Biochemist: The target is a DUF1667 domain-containing protein from Coriobacteriia: MQFATDIAAYTCICCPLGCRIEVALDENGQVSEVSGYTCKRGADYAAQEAVAPERMVTAVLCVSGCLEPVSVKTQRPVPKAAMKDVLAAVAALRLDAPVAAGDVLIEDVCGTGVAVVATKSVC

The starting minibinder is: PPYYFYSELGGDKKGEIYRNIAAAALSLGQTLTFLEDKDGRVEVYTPSGQPLSKEQIEEIWQEYLRRQ

Predicted complex (target, then binder):
Amino acid sequence: MQFATDIAAYTCICCPLGCRIEVALDENGQVSEVSGYTCKRGADYAAQEAVAPERMVTAVLCVSGCLEPVSVKTQRPVPKAAMKDVLAAVAALRLDAPVAAGDVLIEDVCGTGVAVVATKSVC
Amino acid sequence: PPYYFYSELGGDKKGEIYRNIAAAALSLGQTLTFLEDKDGRVEVYTPSGQPLSKEQIEEIWQEYLRRQ
């Protein structure tokens, strides 16, 4: 008998069906079972994502000298393992007007190799 | 568990929801950060890294509406 200690669910992006795929992880963080897929590509994609989770980080921040807040995001997904540090770094941003869309606000957030950028222009 | 936006809302509508909740929180003096996975599920965190529940997010929205 195999004991799964975590189950992660994913919506498959490999085909228009959008299958909900469940991935069970054992106590070592290895994939023990994959279910719910309709094709092998979807199963393989979900299994890879379960081992190395990543997240896009988005925030809306105040801008000194501007009534309108600015939206910011990581330019690529960052490892979930780095998330606590990334959240703190983004929340600590102090922005002054003007802010232009595409401005790089942090070049390499928390050593991830990922930039944080503004997604709109304000003031 | 953290609050989720279901991915079926789609593109620009998800951005609109994030901005509305974020604007409401900012008007109450709270900055929120949004983490989105590849499935479009969103978790919401405070600057201190504390996750917000659906109930806490709904209370922020209701307090914002009361002040309008």
């Amino acid at each position: 008998m195999q004991f799964a200690t975590d189950i992660a669910a994913y919506t498959c992006i490999c085909c228009p069906l959008g299958c909900r795929i469940e991935v069970a992880l054992d106590e070592n963080g290895q994939v023990s079972e994959v279910s719910g897929y309709t094709c092998k590509r979807g199963a393989d994609y979900a299994a890879q994502e379960a081992v190395a989770p990543e997240r896009m980080v988005t925030a809306v921040l105040c801008v000194s000298g501007c009534l309108e807040p600015v939206s910011v995001k990581t330019q690529r997904p960052v490892p979930k393992a780095a998330m606590k540090d990334v959240l703190a770094a983004v929340a600590a941003l102090r922005l002054d007007a003007p802010v232009a869309a595409g401005d790089v606000l942090i070049e390499d957030v928390c050593g991830t190799g990922v930039a944080v950028v503004a997604t709109k222009s304000v003031c | 568990p953290p609050y989720y936006f279901y991915s079926e809302l789609g593109g620009d509508k998800k951005g609109e929801i994030y901005r509305n909740i974020a604007a409401a929180a900012l008007s109450l003096g709270q900055t929120l950060t949004f983490l989105e996975d590849k499935d479009g599920r969103v978790e919401v965190y405070t600057p201190s890294g504390q996750p917000l529940s659906k109930e806490q997010i709904e209370e922020i929205w209701q307090e914002y509406l009361r002040r309008q």

Structural biologist: The structures, and whether each change helps or hurts binding, are computed predictions that no measurement has confirmed.

Biochemist: How does the binder fare with L32→H/D39→L, both in loops?

Structural biologist: It is inferior to the start by the score. Binder L32 only grazes target A59 and V60, and binder D39 has no steady partner. The variant cannot be placed reliably on the target, so the cause is unclear.

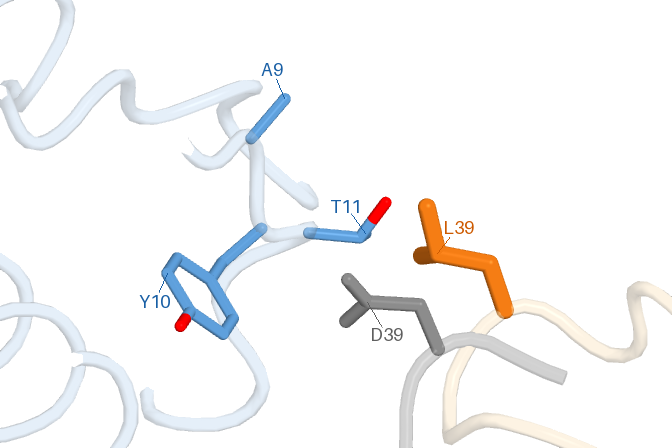
D39→L laid onto the earlier pose near target A9, Y10 and T11, with the old side chain gray, the new one orange and target residues blue. Throughout, dashed lines are the polar contacts of just the one model drawn; the text goes by what most predictions agree on, which may be fewer bonds.

Biochemist: What about D37→N, in the first strand?

Structural biologist: By the score, it is inferior. Binder D37 rests against target R55. Asparagine is similar in size but neutral, so losing a negative charge beside arginine may be the cost, though its own position is uncertain.

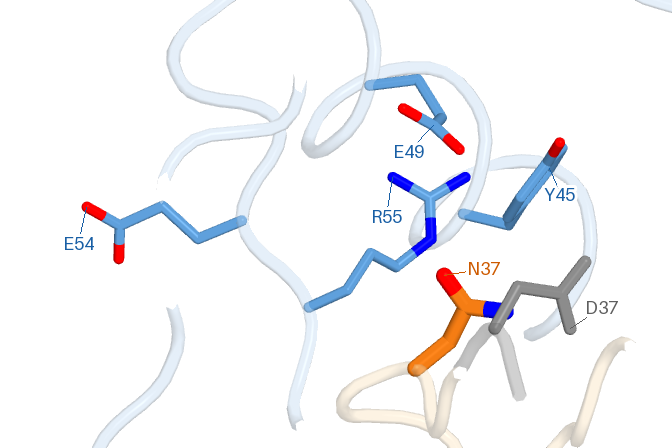
D37→N with target Y45, E49, E54 and R55.

Biochemist: And the loop replacements L32→H/K38→R?

Structural biologist: That variant is also inferior, with no dependable pose. Binder K38 has no lasting target contact, and arginine keeps its charge. Polar histidine may suit target A59 and V60 less than leucine does, but its effect isn't isolated.

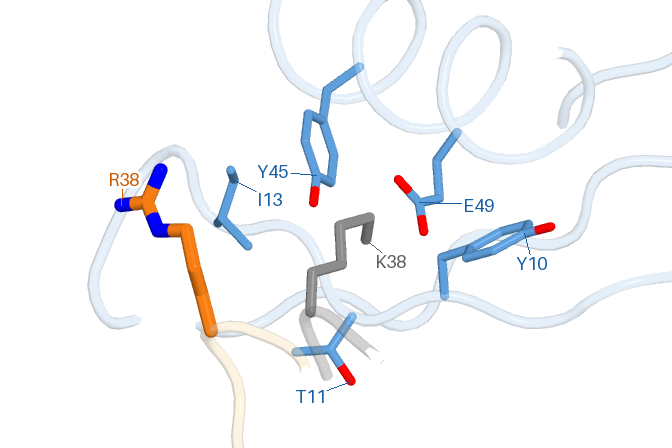
K38→R with target Y10, T11, I13, Y45 and E49.

Biochemist: What happens with F34→V/K38→R?

Structural biologist: The score puts it below the start. Binder F34, in the first strand, lies against target T58 and shares a backbone hydrogen bond with it. Valine could keep that bond but offers less surface. With the pose unresolved, either replacement could be responsible.

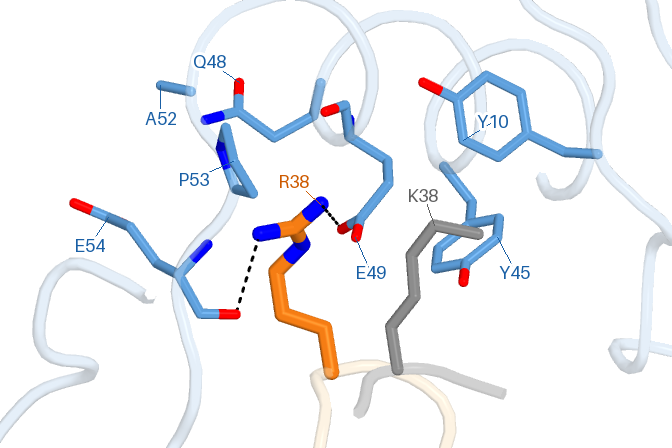
K38→R with target Y10, Y45, Q48, E49 and E54.

Biochemist: How does L9→I/L35→I compare?

Structural biologist: It is inferior by the score. Binder loop residue L9 makes no steady contact, while L35 on the strand nestles against target V57 and M83. Isoleucine branches nearer the backbone and might fit there less well, but no reliable pose shows this.

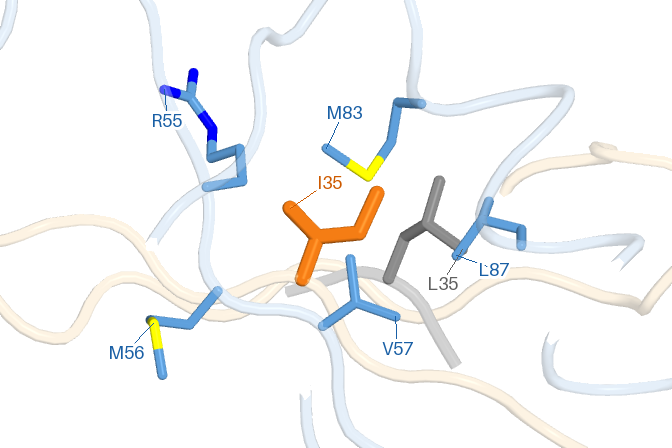
L35→I with target R55, M56, V57, M83 and L87.

Biochemist: And A22→V, in the first helix?

Structural biologist: Inferior by the score, so the start remains the baseline. Binder A22 sits against target V60. Valine may be too bulky for that spot, although the variant's placement is uncertain.

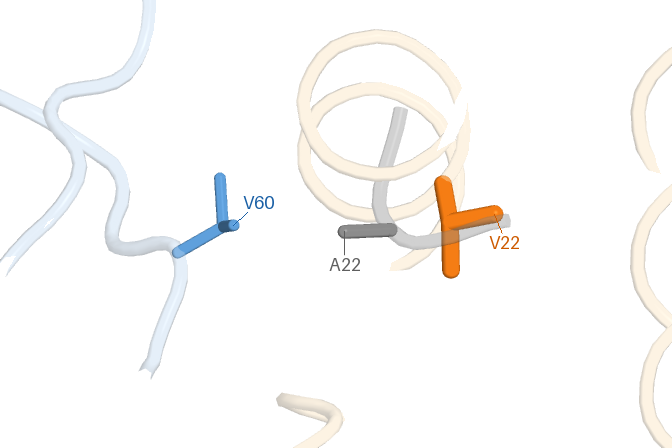
A22→V beside target V60.

Biochemist: What does D39→Y/E59→D do?

Structural biologist: This variant is superior by the score and becomes the baseline. Where binder D39 had no steady partner, Y39 meets target Y45, and the pose shifts. Binder position 59, in the second helix, has no stable contact before or after. The aromatic pairing is the likelier explanation, though the replacements come together.

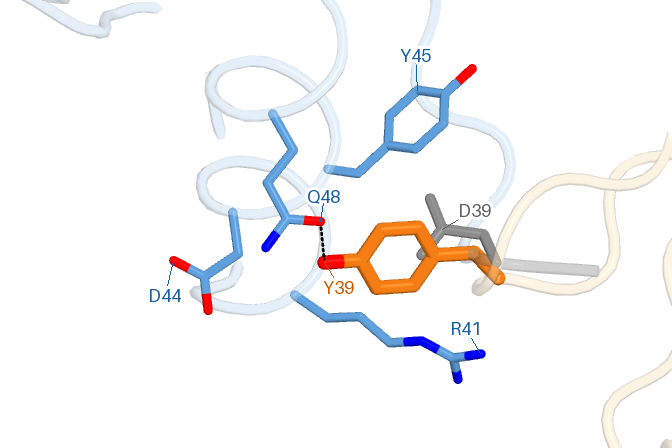
D39→Y near target R41, D44, Y45 and Q48, with the old binder laid onto the new pose.

Biochemist: What about T33→L, in the first strand?

Structural biologist: By the score it is far superior, and it carries forward. Binder T33 leans on target L87, whereas leucine reaches target A59 and V90 as well. A longer, nonpolar side chain probably covers this hydrophobic patch between the target's strand and helix more fully than threonine can.

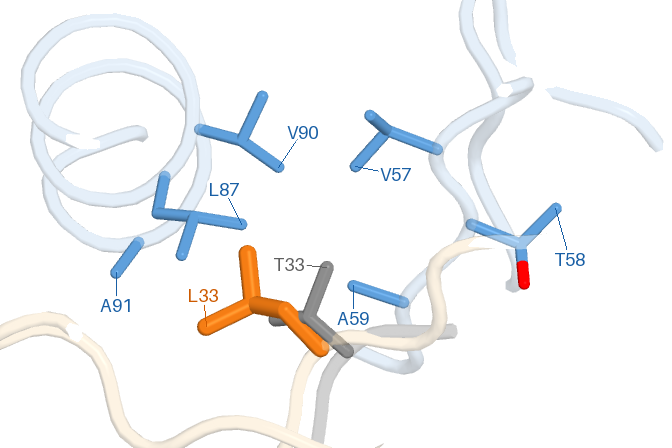
T33→L with target V57, A59, L87, V90 and A91.

Biochemist: How do the loop replacements T31→W/G49→L fare?

Structural biologist: The pair is far inferior to the baseline. Binder T31 brushes target V60, L61 and A91, and binder G49 just reaches target L87. Both replacements add bulk, and losing glycine restricts the backbone. Crowding or loop strain is plausible, but there is no trustworthy pose to judge from.

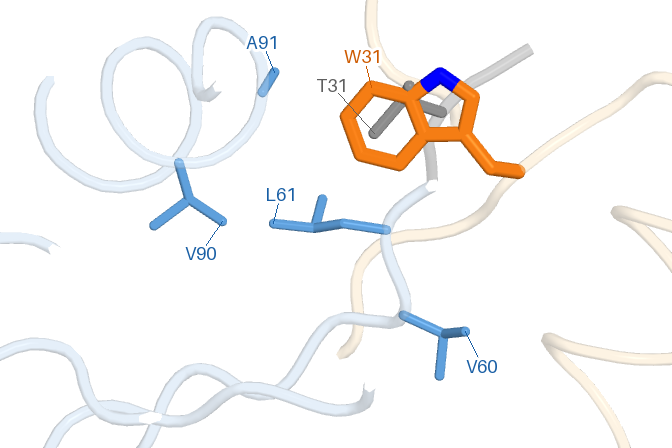
T31→W with target V60, L61, V90 and A91.

Biochemist: And L35→F/E36→R, side by side on the first strand?

Structural biologist: Far inferior by the score. In the baseline, binder L35 fits against target R55, V57 and M83, and binder E36 forms a backbone hydrogen bond with target M56. Phenylalanine might overfill its site, or arginine might be repelled by target R55. Both are guesses, since the variant has no well-defined placement.

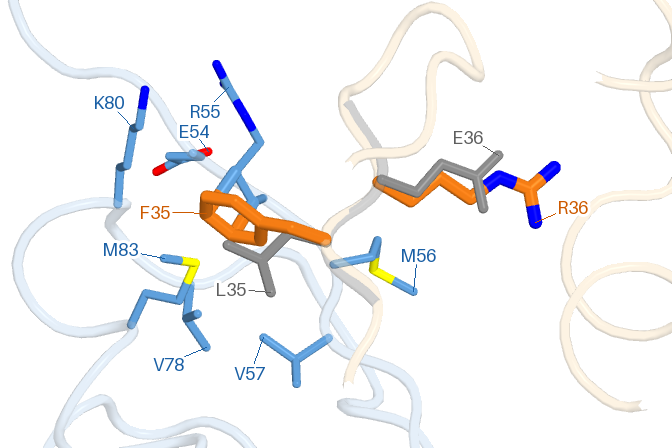
L35→F/E36→R with target R55, M56, V57, K80 and M83.

Biochemist: What comes of Y3→D/E36→Y?

Structural biologist: It is about level by the score, so the baseline stays. Binder Y36 keeps the backbone bond to target M56 and adds packing against target M56 and T58. In the binder's opening loop, Y3 only skims target E49 and R55, whereas D3 hydrogen-bonds to target S71 and T119. Binder Y4 and F5 also gain contacts, while binder D37 leaves target R55. Extra contacts need not mean stronger predicted binding.

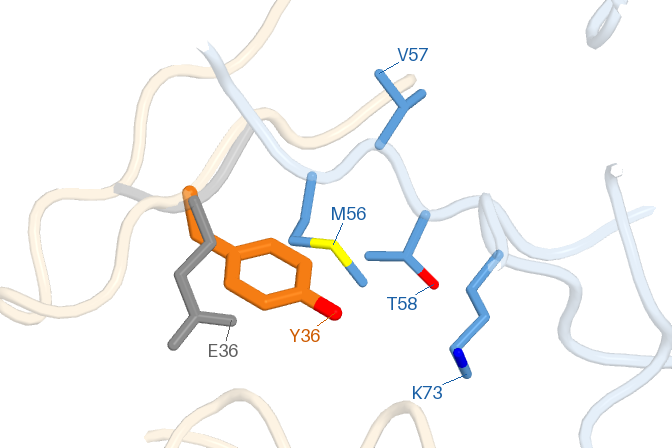
E36→Y with target M56, V57, T58 and K73.

Biochemist: How about L35→I/T46→D?

Structural biologist: The score marks it inferior. Binder I35 keeps target R55 and M83 but trades target V57 for L87. In a binder loop, D46 loses threonine's faint contact with target L87. Binder L33 gains target A91, but binder E43 loses salt bridges to target R55 and K80. Both variants carrying I35 fall short, which suggests leucine fits better, though neither isolates it.

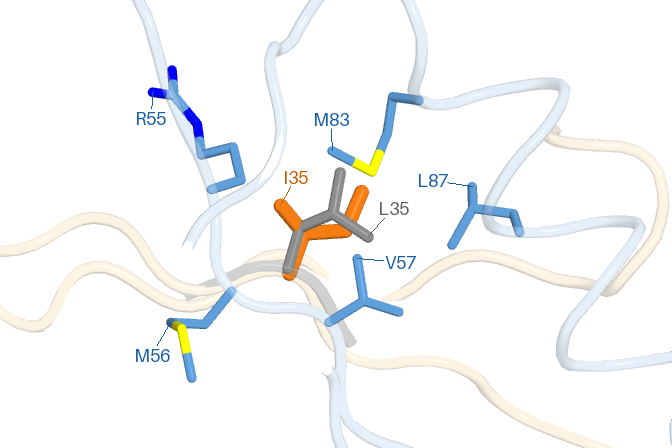
L35→I with target R55, M56, V57, M83 and L87.

Biochemist: What does L32→F do alone?

Structural biologist: It is far inferior by the score. Leucine and phenylalanine both make only glancing contact with target T58, A59 and V60, and elsewhere binder Y39 loses its contact with target I13. These differences don't readily explain so large a drop.

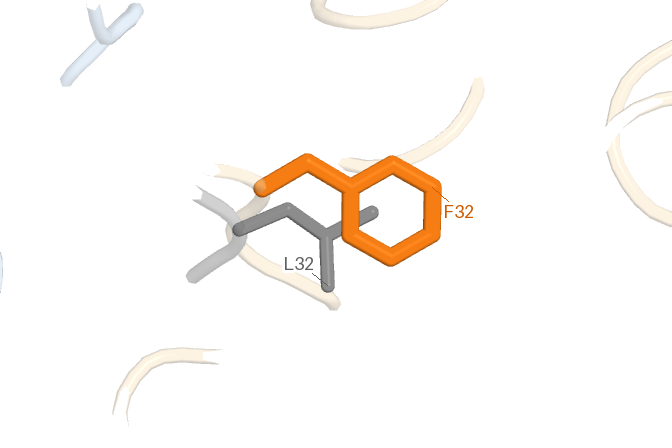
L32→F, with no target residue close enough to be drawn.

Biochemist: And A23→V/K38→Y, in the first helix and a loop?

Structural biologist: Superior by the score, and both replacements enter the baseline. Neither old residue has a steady partner. Now binder V23 lightly touches target V60 and P69, and binder Y38 joins Y39 against target Y45. Binder Y3 also settles onto target M56 and P77, although binder R41 leaves target I13 and binder E43 loses its salt bridges. The added aromatic packing may outweigh those losses, but the credit belongs to the pair.

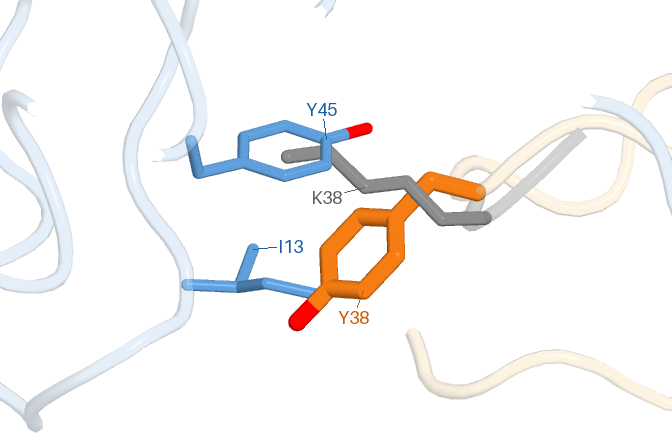
K38→Y near target I13 and Y45, with the old binder laid onto the new pose.

Biochemist: What about V23→Y/L26→M, both in that helix?

Structural biologist: That variant is inferior to the baseline. Binder Y23 presses more fully against target V60 and P69, and M26 keeps leucine's contacts with target V60, L61, C62 and P69. Binder R41 regains target I13 and binder E43 its bridge to target R55, but binder Y3 comes away from target M56 and P77. The new helix side chains may shift the binder at that loop's expense.

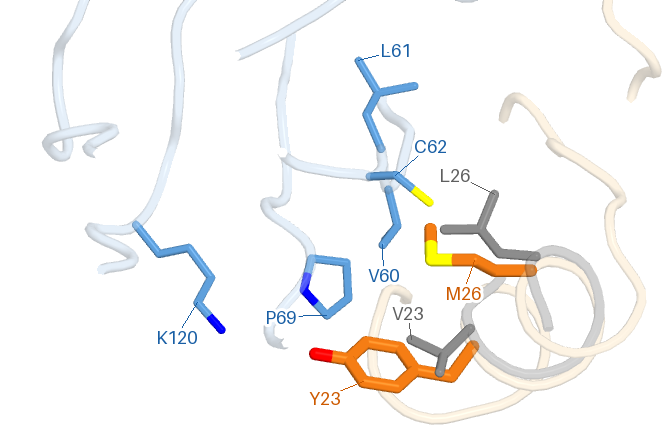
V23→Y/L26→M near target V60, L61, C62 and P69, with the old binder laid onto the new pose.

Biochemist: How does Y3→L/L33→Y compare?

Structural biologist: By the score it is far inferior. Binder L3 loses tyrosine's contacts with target M56 and P77. Binder Y33 retains target A59, L87 and V90, and adds both packing against target A91 and a hydrogen bond to its backbone, while binder T31 and P47 lose their hold on that alanine. The larger ring may displace its neighbors, but the loss at position 3 could matter as much.

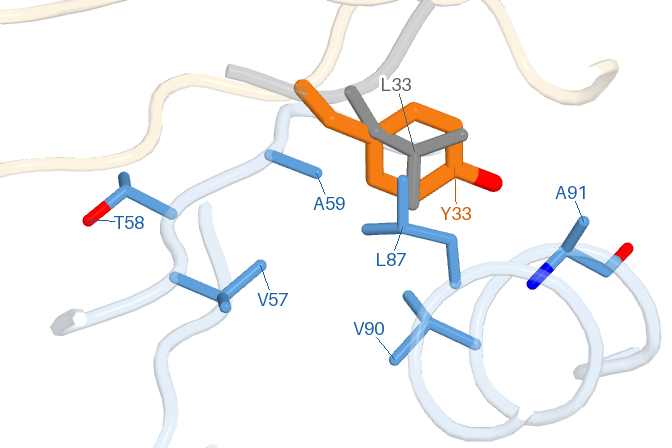
L33→Y with target V57, A59, L87, V90 and A91.

Biochemist: Which design ranks highest overall?

Structural biologist: The one carrying A23→V/T33→L/K38→Y/D39→Y/E59→D, which is far superior to the start by the score and has a confidently predicted interface: PPYYFYSELGGDKKGEIYRNIAVAALSLGQTLLFLEDYYGRVEVYTPSGQPLSKEQIEDIWQEYLRRQ

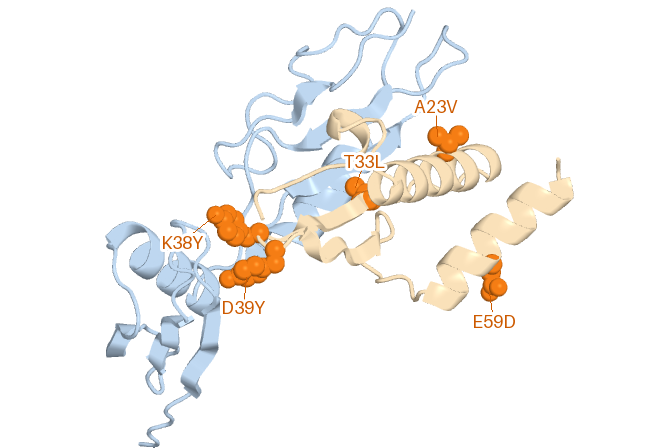
The whole final complex, with the target pale blue, the binder pale orange and the side chains that differ from the start as orange spheres.

Biochemist: So what does this target want from a binder?

Structural biologist: The predictions favor a binder strand that pairs with target T58 and M56 through the backbones of F34 and E36, with leucines at 33 and 35. Binder L33, against target A59, L87 and V90, is the best-supported gain, while binder L35 covers target R55, V57 and M83. At binder position 37, aspartate is preferred to asparagine beside target R55.

Around that strand, they favor binder tyrosines at 38 and 39 against target Y45, and at 3 against target M56 and P77. The binder's helix meets the patch around target V60 with a small alanine at 22, valine at 23 and leucine at 26. The binder's own Y45 rests on target L87, and its T31 and P47 on target A91.

They argue against valine at binder position 22 and phenylalanine at 32, each unfavorable alone. Less certainly, because these come in pairs, they disfavor large rings at 23, 31, 33 and 35, histidine at 32 and isoleucine at 35. Overall, they favor moderately sized nonpolar side chains on the target's hydrophobic patches, with added aromatic rings on the loop facing target Y45.